The target is a bacterial IS200/IS605 family transposase.

Target sequence: MDYRYGSHTVYQIEYHFVWVTKYRYKVLQGEVALRVRELVRQTCEAFEIRIVKGVVSSDHVHILVSAPPELAPSEIMRRLKGRTASKLFEEYSHLKKRFWGRHLWARGYFCATVGQMTEEMIKQYLEHHFEPSRDDNFRAEPPSRDAS

Starting minibinder: ESIEEEAMRAIAALVIKEDFSTVFKYAKKLRKEMGDDYDKEDDIYDKILAFAKKNGYSKTTVNNVFALVMLQ

A model of the two together, with the target as the first chain:
């Protein structure tokens, strides 16, 4: 039996991931928050992970992604946390100093597959991070707001 | 009561009952115990991990519980 050749061997798994800055430092603001979002998008694109939705808050990141089944959640998170930490420390010396050049992100991460139970739980805690009517800590303006 | 007991109840709620309301209850208690004490972040993680190892719970369970604590 060989279902690797079937027409539905390329199916996706949807995950909620949440991870938090070390010590919950509120450093993901302004241009840093925008850069985190960009780095997450770049990394996901490089590994054929589609971002369904994402929110960068001052001390944590929440993404809903669709990913190939051969990428383990731990591997996805290792790539995202590693890439973002490395690039942010290179680009923002104040972050590197604040964390003593060590860990931008706390150990661990929340991961749940999309399902009935996890959606209700996630809504209960993170609903306002996905609702347009709430203040968005990192709402990106178009780069051409220069007209003012 | 104790950080170890609260961690035990959060893990049990997640693994045995899949009762996320109870997981959040104990995550809030653990977060409150952590306060703004940076040394307690790693200490609480290590206590959750030690309990999970002693009782055969996965690192995924540890990660999920600790992340929920940090999100409170």
């Amino acid at each position: 039996m060989d279902y690797r050749y079937g027409s539905h061997t390329v199916y996706q798994i949807e995950y909620h991931f949440v991870w938090v800055t070390k010590y919950r430092y509120k450093v993901l603001q302004g241009e840093v928050a925008l850069r985190v979002r960009e780095l997450v998008r770049q990394t996901c694109e490089a590994f054929e992970i589609r971002i369904v939705k994402g929110v960068v808050s001052s001390d944590h990141v929440h993404i809903l992604v669709s990913a190939p089944p051969e990428l383990a959640p731990s591997e996805i998170m290792r790539r995202l946390k590693g890439r973002t930490a490395s690039k942010l420390f290179e680009e923002y010396s104040h972050l590197k100093k604040r964390f003593w050049g060590r860990h931008l992100w706390a150990r661990g991460y929340f991961c749940a597959t999309v399902g009935q139970m996890t959606e209700e739980m996630i809504k209960q805690y993170l609903e306002h991070h996905f609702e347009p009517s709430r203040d968005d800590n990192f709402r990106a303006e178009p780069p051409s707001r220069d007209a003012s | 009561e104790s950080i170890e007991e609260e961690a035990m109840r959060a893990i049990a709620a997640l693994v045995i009952k899949e009762d996320f309301s109870t997981v959040f209850k104990y995550a809030k208690k653990l977060r409150k115990e952590m306060g703004d004490d940076y040394d307690k972040e790693d200490d609480i993680y290590d206590k959750i991990l030690a309990f999970a190892k002693k009782n055969g719970y996965s690192k995924t369970t540890v990660n999920n519980v600790f992340a929920l604590v940090m999100l409170q």

Every structure and binding outcome here is a computed prediction, with no measurement behind it.

The first round made E41I in the binder's third helix. Glu41 had rested against the target's Lys22, forming a salt bridge with it and a hydrogen bond to the backbone of neighboring Tyr23. The mutant was predicted to bind more weakly and was dropped. It could not be placed reliably on the target, plausibly because an isoleucine side chain can make neither polar interaction.

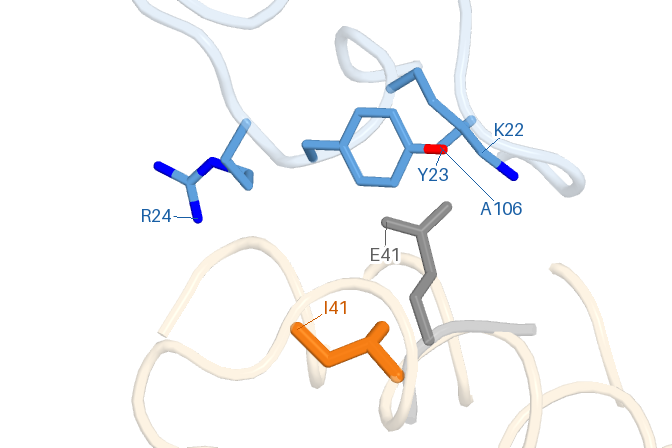
E41I near the target's Lys22 and Tyr23, with the old side chain gray, the new one orange and target residues blue. Throughout, dashed lines are the polar contacts of just the one model drawn; the text counts only contacts that most of the models share.

Round two paired E41Q with F24Y, which replaced a second-helix phenylalanine lying against the target's Tyr125. The calculation disfavored the pair relative to the starting design, and no dependable binding mode emerged. Glutamine can hydrogen-bond but lacks the charge for a salt bridge, which may explain the loss, although the added hydroxyl at position 24 could also have contributed.

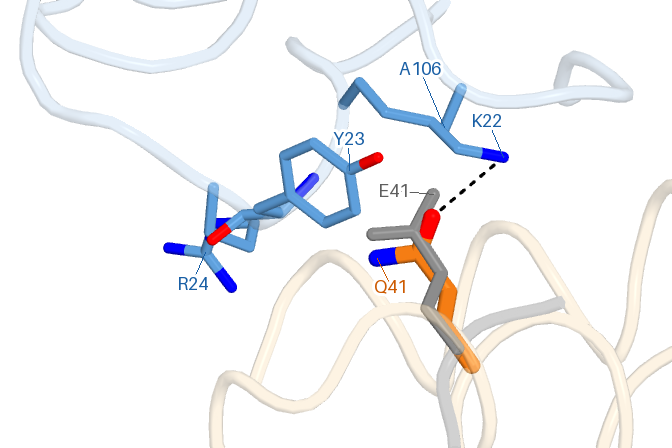
E41Q beside the target's Lys22, Tyr23 and Arg24.

Round three tried R31Y in the second helix, where Arg31 sat close to a like charge, the target's Arg24. Predicted binding was essentially unchanged, so the starting design stayed. Tyr31 only grazed that arginine. The binder shifted, gaining contacts with the target's His60, Ala106 and Arg107 but losing the salt bridge from its own Asp42 to Arg107. These changes may have offset one another.

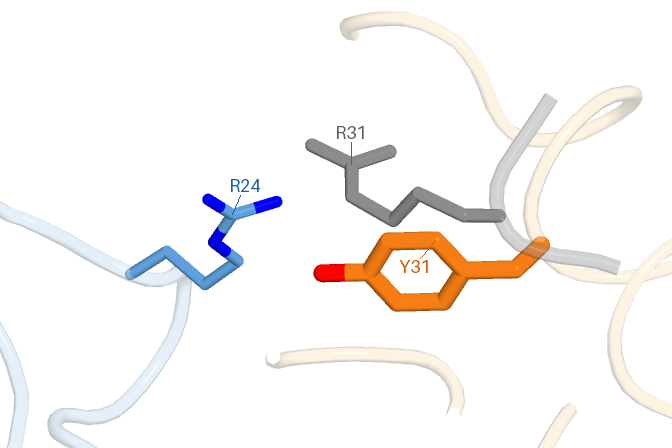
R31Y by the target's Arg24, with the old binder overlaid on the new pose.

In round four, Y45M replaced a third-helix tyrosine that leaned on the target's Arg107. The design ranked worse and was set aside. Its position on the target became uncertain, perhaps because a flexible methionine supports an arginine less well than a flat aromatic ring does.

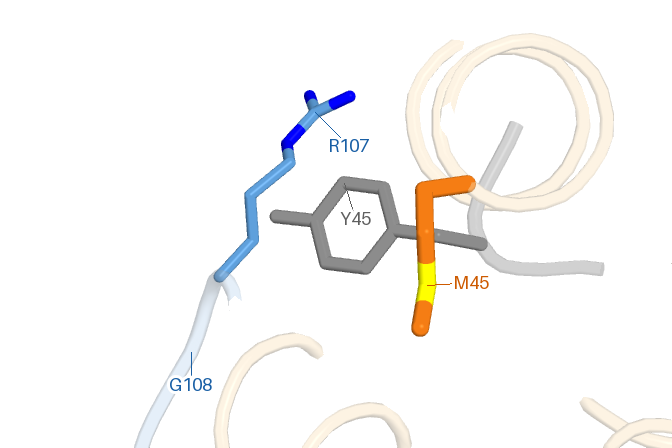
Y45M with the target's Arg107 and Gly108.

Round five combined A10E in the first helix with N63D in the fourth. Ala10 had no lasting contact, while Asn63 touched the target's Gly108. Together the mutations were predicted to improve binding, and this design became the running best. In a shifted pose, Asp63 kept that contact and also met the target's Tyr109, making a hydrogen bond between their backbones, while the binder's Phe66 reached the target's Arg107. Glu10 found no steady partner. A closer fit of the fourth helix is a likely explanation, but neither mutation was tested alone.

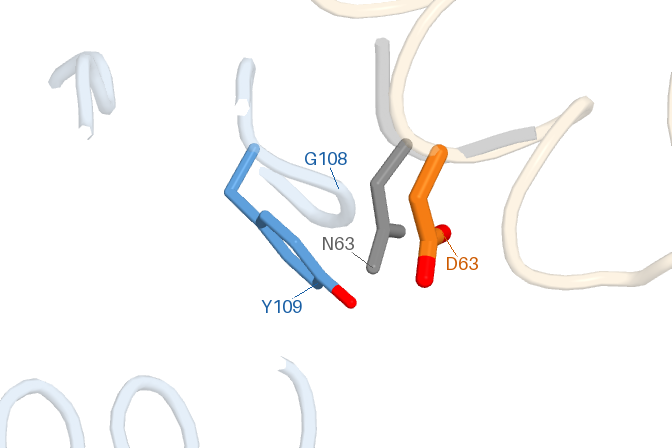
N63D by the target's Gly108 and Tyr109, with the old binder overlaid on the new pose.

Round six made D42S and D46E in the third helix. Asp42 had formed salt bridges with the target's Lys22 and Arg107, and Asp46 with the same arginine. The pair ranked far worse than the running best and was discarded. No trustworthy complex was obtained. Removing one carboxylate and moving another outward probably upset the charge pairing with this basic patch.

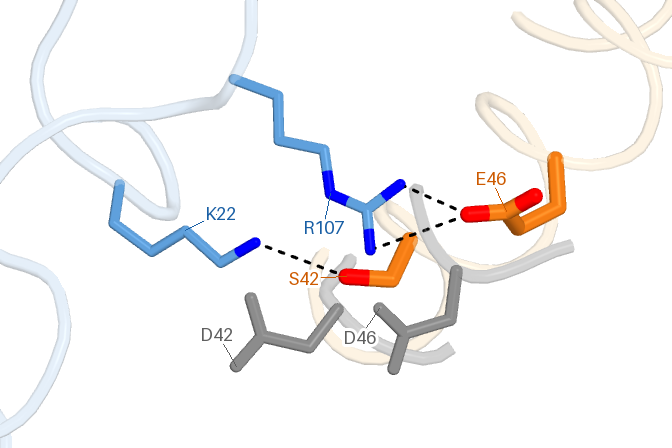
D42S and D46E with the target's Lys22 and Arg107.

Round seven introduced A67V in the fourth helix, where alanine lay against the target's Tyr109 and Phe110. The mutant was predicted to bind more tightly and was carried forward. Val67 kept both contacts and reached Val18 on a target strand, suggesting that its extra methyl groups filled spare hydrophobic space. Elsewhere, the binder's Glu41 regained its salt bridge to the target's Lys22 and settled against Tyr23, while the binder's Phe66 left the target's Arg107.

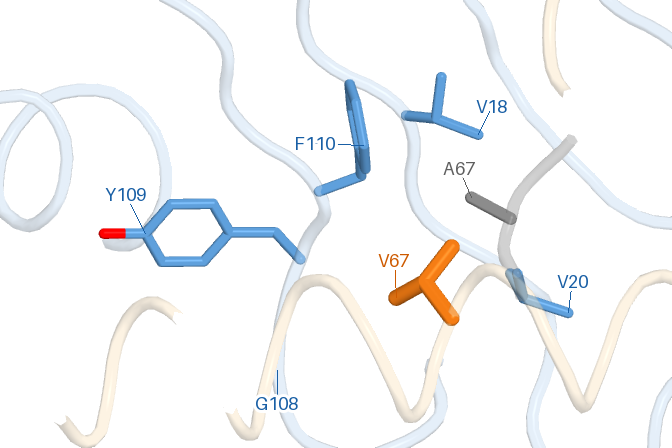
A67V among the target's Val18, Tyr109 and Phe110.

Round eight brought I11G in the first helix and D39K in the third. Ile11 had rested on the target's Phe110, and Asp39 had only brushed its Tyr23. The calculation favored the combination, making it the running best. Gly11 made only faint contact with the target's Phe110 and Ala112, whereas Lys39 lay against its Tyr23. The binder moved, bringing its Ile3 and Ala7 onto the target's His62 and His16, respectively, and giving up a backbone hydrogen bond from its Leu71 to the target's Arg24. Less bulk may have let the first helix settle, or lysine's long chain may have suited the tyrosine ring; the two effects were not separated.

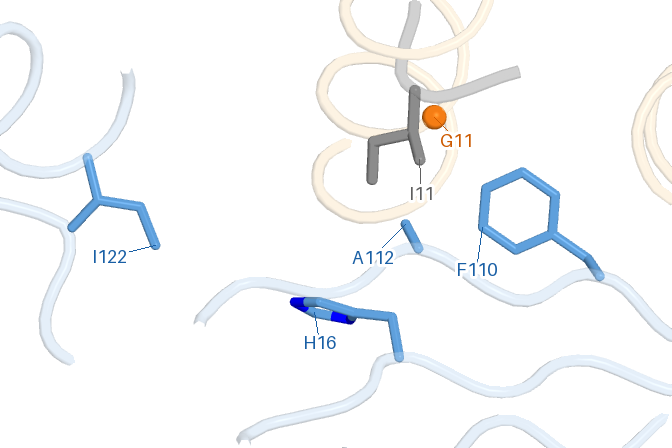
I11G near the target's His16, Phe110 and Ala112.

In round nine, D42K reversed the charge of the binder's Asp42, then salt-bridged to the target's Lys22. This was predicted to impair binding severely and was not kept. The binder had no well-defined placement, consistent with repulsion replacing attraction. Together with round six, this pointed to a need for negative charge here.

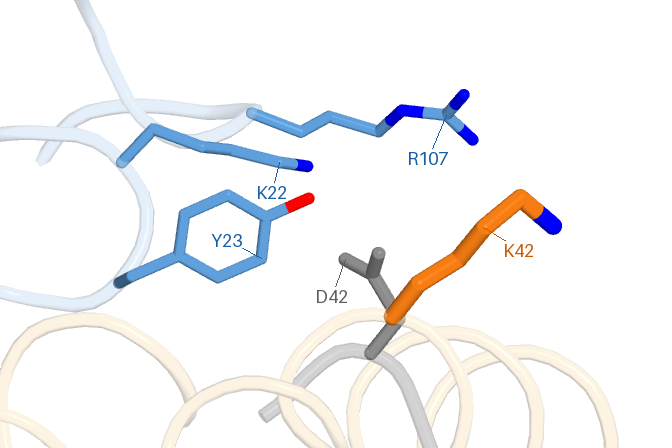
D42K with the target's Lys22, Tyr23 and Arg107.

Round ten reversed another charge with E10K. By then the binder's Glu10 had acquired a hydrogen bond to the target's His16. The mutant ranked about level with the running best, which stood. Lys10 had no steady contact, and a shift pulled the binder's Ile3 away from the target's Lys53, Val55 and His62. These first-helix contacts apparently contributed little.

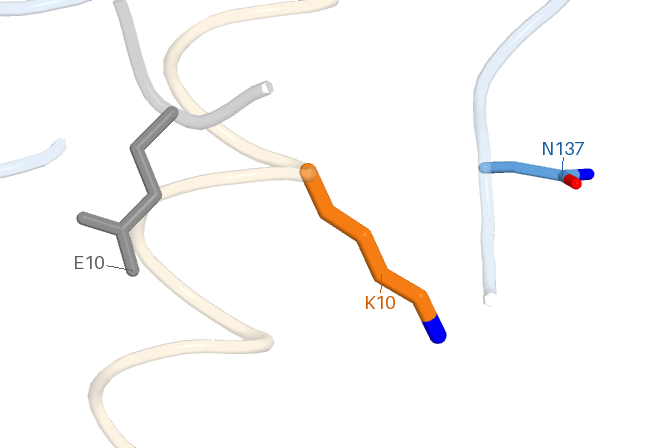
E10K and the target's Asn137, with the old binder overlaid on the new pose.

Round eleven joined E41Q with V67E. The binder's Glu41 had held the target's Lys22 and Tyr23, and its Val67 had nestled among the target's Val18, Tyr109 and Phe110. The pair was strongly disfavored by the calculation and dropped. No reliable arrangement was found. Burying a carboxylate among hydrophobic groups is usually costly, but E41Q also removed a charge and had featured in an earlier loss, so either mutation could have been responsible.

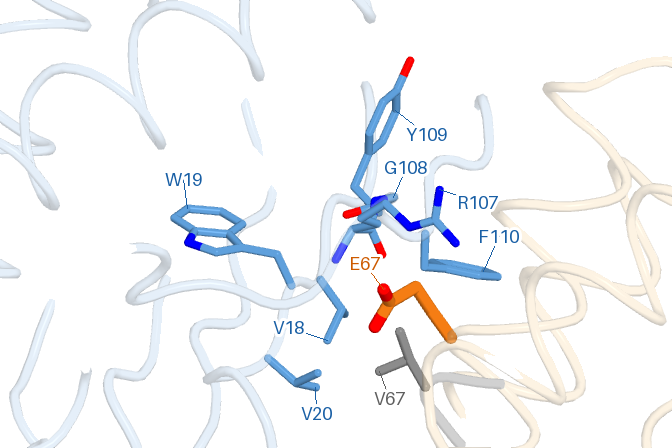
V67E amid the target's Val18, Val20, Tyr109 and Phe110.

Round twelve made E1R and L71V at opposite ends of the binder. Glu1 had no regular partner, while Leu71 touched the target's Val20 and His60. Predicted binding was weaker, and the running best was retained. Arg1 stayed free, and Val71 kept only the histidine contact. The pose also shifted, detaching the binder's Ile3. Since a similar detachment was tolerated in round ten, valine's shorter reach seemed the likelier cause, though it was not isolated.

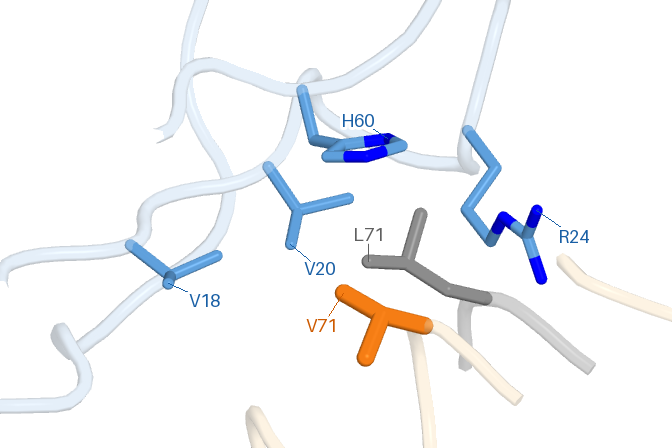
L71V near the target's Val18, Val20 and His60.

Round thirteen tried T60Q at a fourth-helix threonine with no persistent target contact. The design ranked better and became the running best. Gln60 lay against the target's Tyr109 and hydrogen-bonded to both its backbone and its side chain. The longer amide probably spanned a gap that threonine could not, outweighing the lost contacts of the binder's Glu4 and Glu10 with the target's His62 and His16.

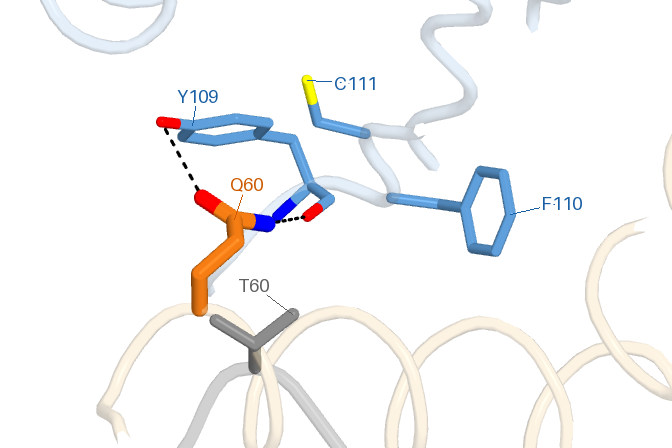
T60Q beside the target's Tyr109, Phe110 and Cys111.

In round fourteen, I3L altered a first-helix residue that touched the target's Lys53. The calculation showed no clear preference, so isoleucine stayed. Leu3 made no lasting contact, again suggesting that this end of the helix mattered little.

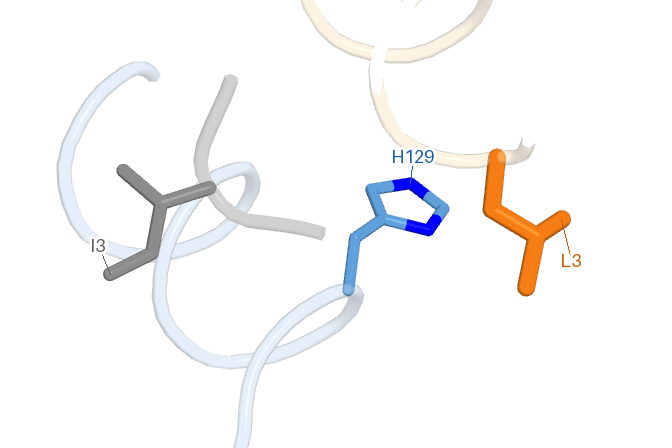
I3L and the target's His129, with the old binder overlaid on the new pose.

Round fifteen combined E18K, at a binder loop residue without steady contacts, and Q60E, at the glutamine bonded to the target's Tyr109. The design was predicted to bind more weakly and was set aside. Neither new residue engaged the target, although a shift brought the binder's Met8 onto the target's Tyr125. Glutamate lacks glutamine's side-chain hydrogen-bond donor, a plausible cause, but an effect of E18K could not be excluded.

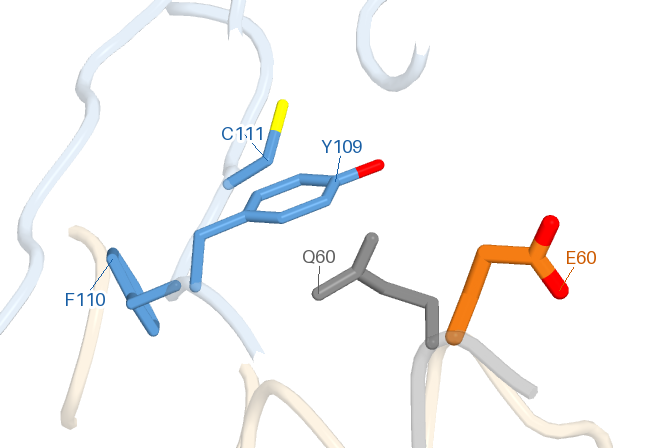
Q60E beside the target's Tyr109, Phe110 and Cys111.

Round sixteen made A7S and Y45F, where the binder's Ala7 had touched the target's His62 and its Tyr45 the target's Arg107. Predicted binding hardly changed, and the mutations were not adopted. The pose shifted and Ser7 had no stable contact, but Phe45 still lay against the arginine. Set beside Y45M, this suggested that the ring mattered more than its hydroxyl.

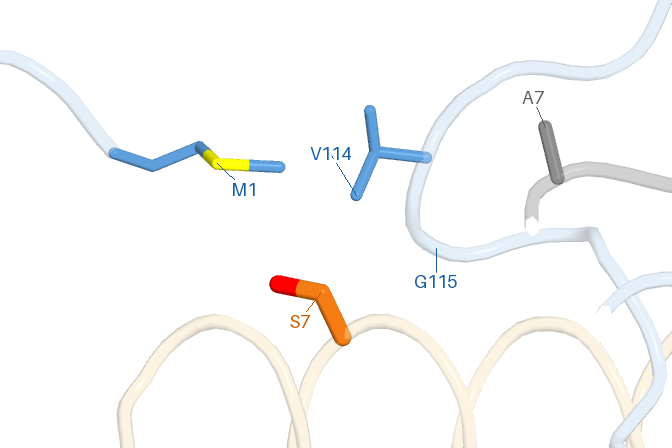
A7S and the target's Met1, Val114 and Gly115, with the old binder overlaid on the new pose.

The best design overall came from round thirteen. It carried A10E, I11G, D39K, T60Q, N63D and A67V, ranked far better than the start, and had a confidently predicted interface.

Final sequence: ESIEEEAMREGAALVIKEDFSTVFKYAKKLRKEMGDDYKKEDDIYDKILAFAKKNGYSKQTVDNVFVLVMLQ

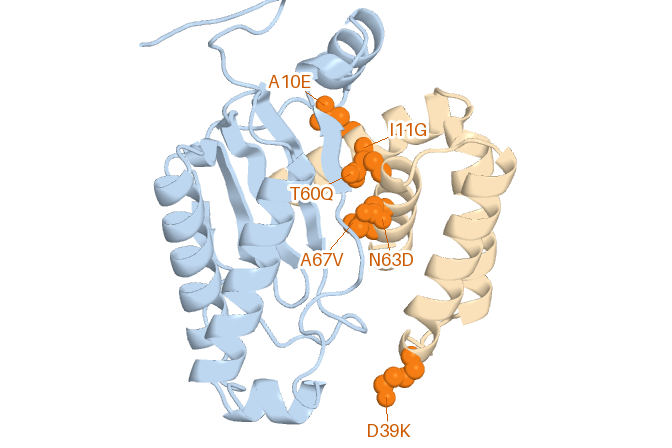
The final complex, with the target pale blue, the binder pale orange and side chains that differ from the start as orange spheres.

The predictions favor a binder that holds this target mainly through its third and fourth helices. On the third, they favor acidic residues at 41 and 42 facing the target's Lys22, and an aromatic ring at 45 against its Arg107. The binder's Asp46 also paired with that arginine, though it was never changed alone. On the fourth, they favor glutamine at 60 to hydrogen-bond with the target's Tyr109, valine at 67 to fit among its Val18, Tyr109 and Phe110, and probably a hydrophobic residue with leucine's reach at 71 to meet its Val20. The binder's Tyr38, Asn64, Leu68 and Met70 also lined the interface but went untested.

Binder Glu10 with Asp63, and Gly11 with Lys39, were favored as pairs, while positions 3, 7, 10 and 31 tolerated the substitutions tried. The predictions argue against losing the negative charge at 41 or 42, above all reversing it at 42, and against removing the ring at 45. With less certainty, because those mutations came in pairs, they also discourage a carboxylate at 60 or 67 and a shorter side chain at 71.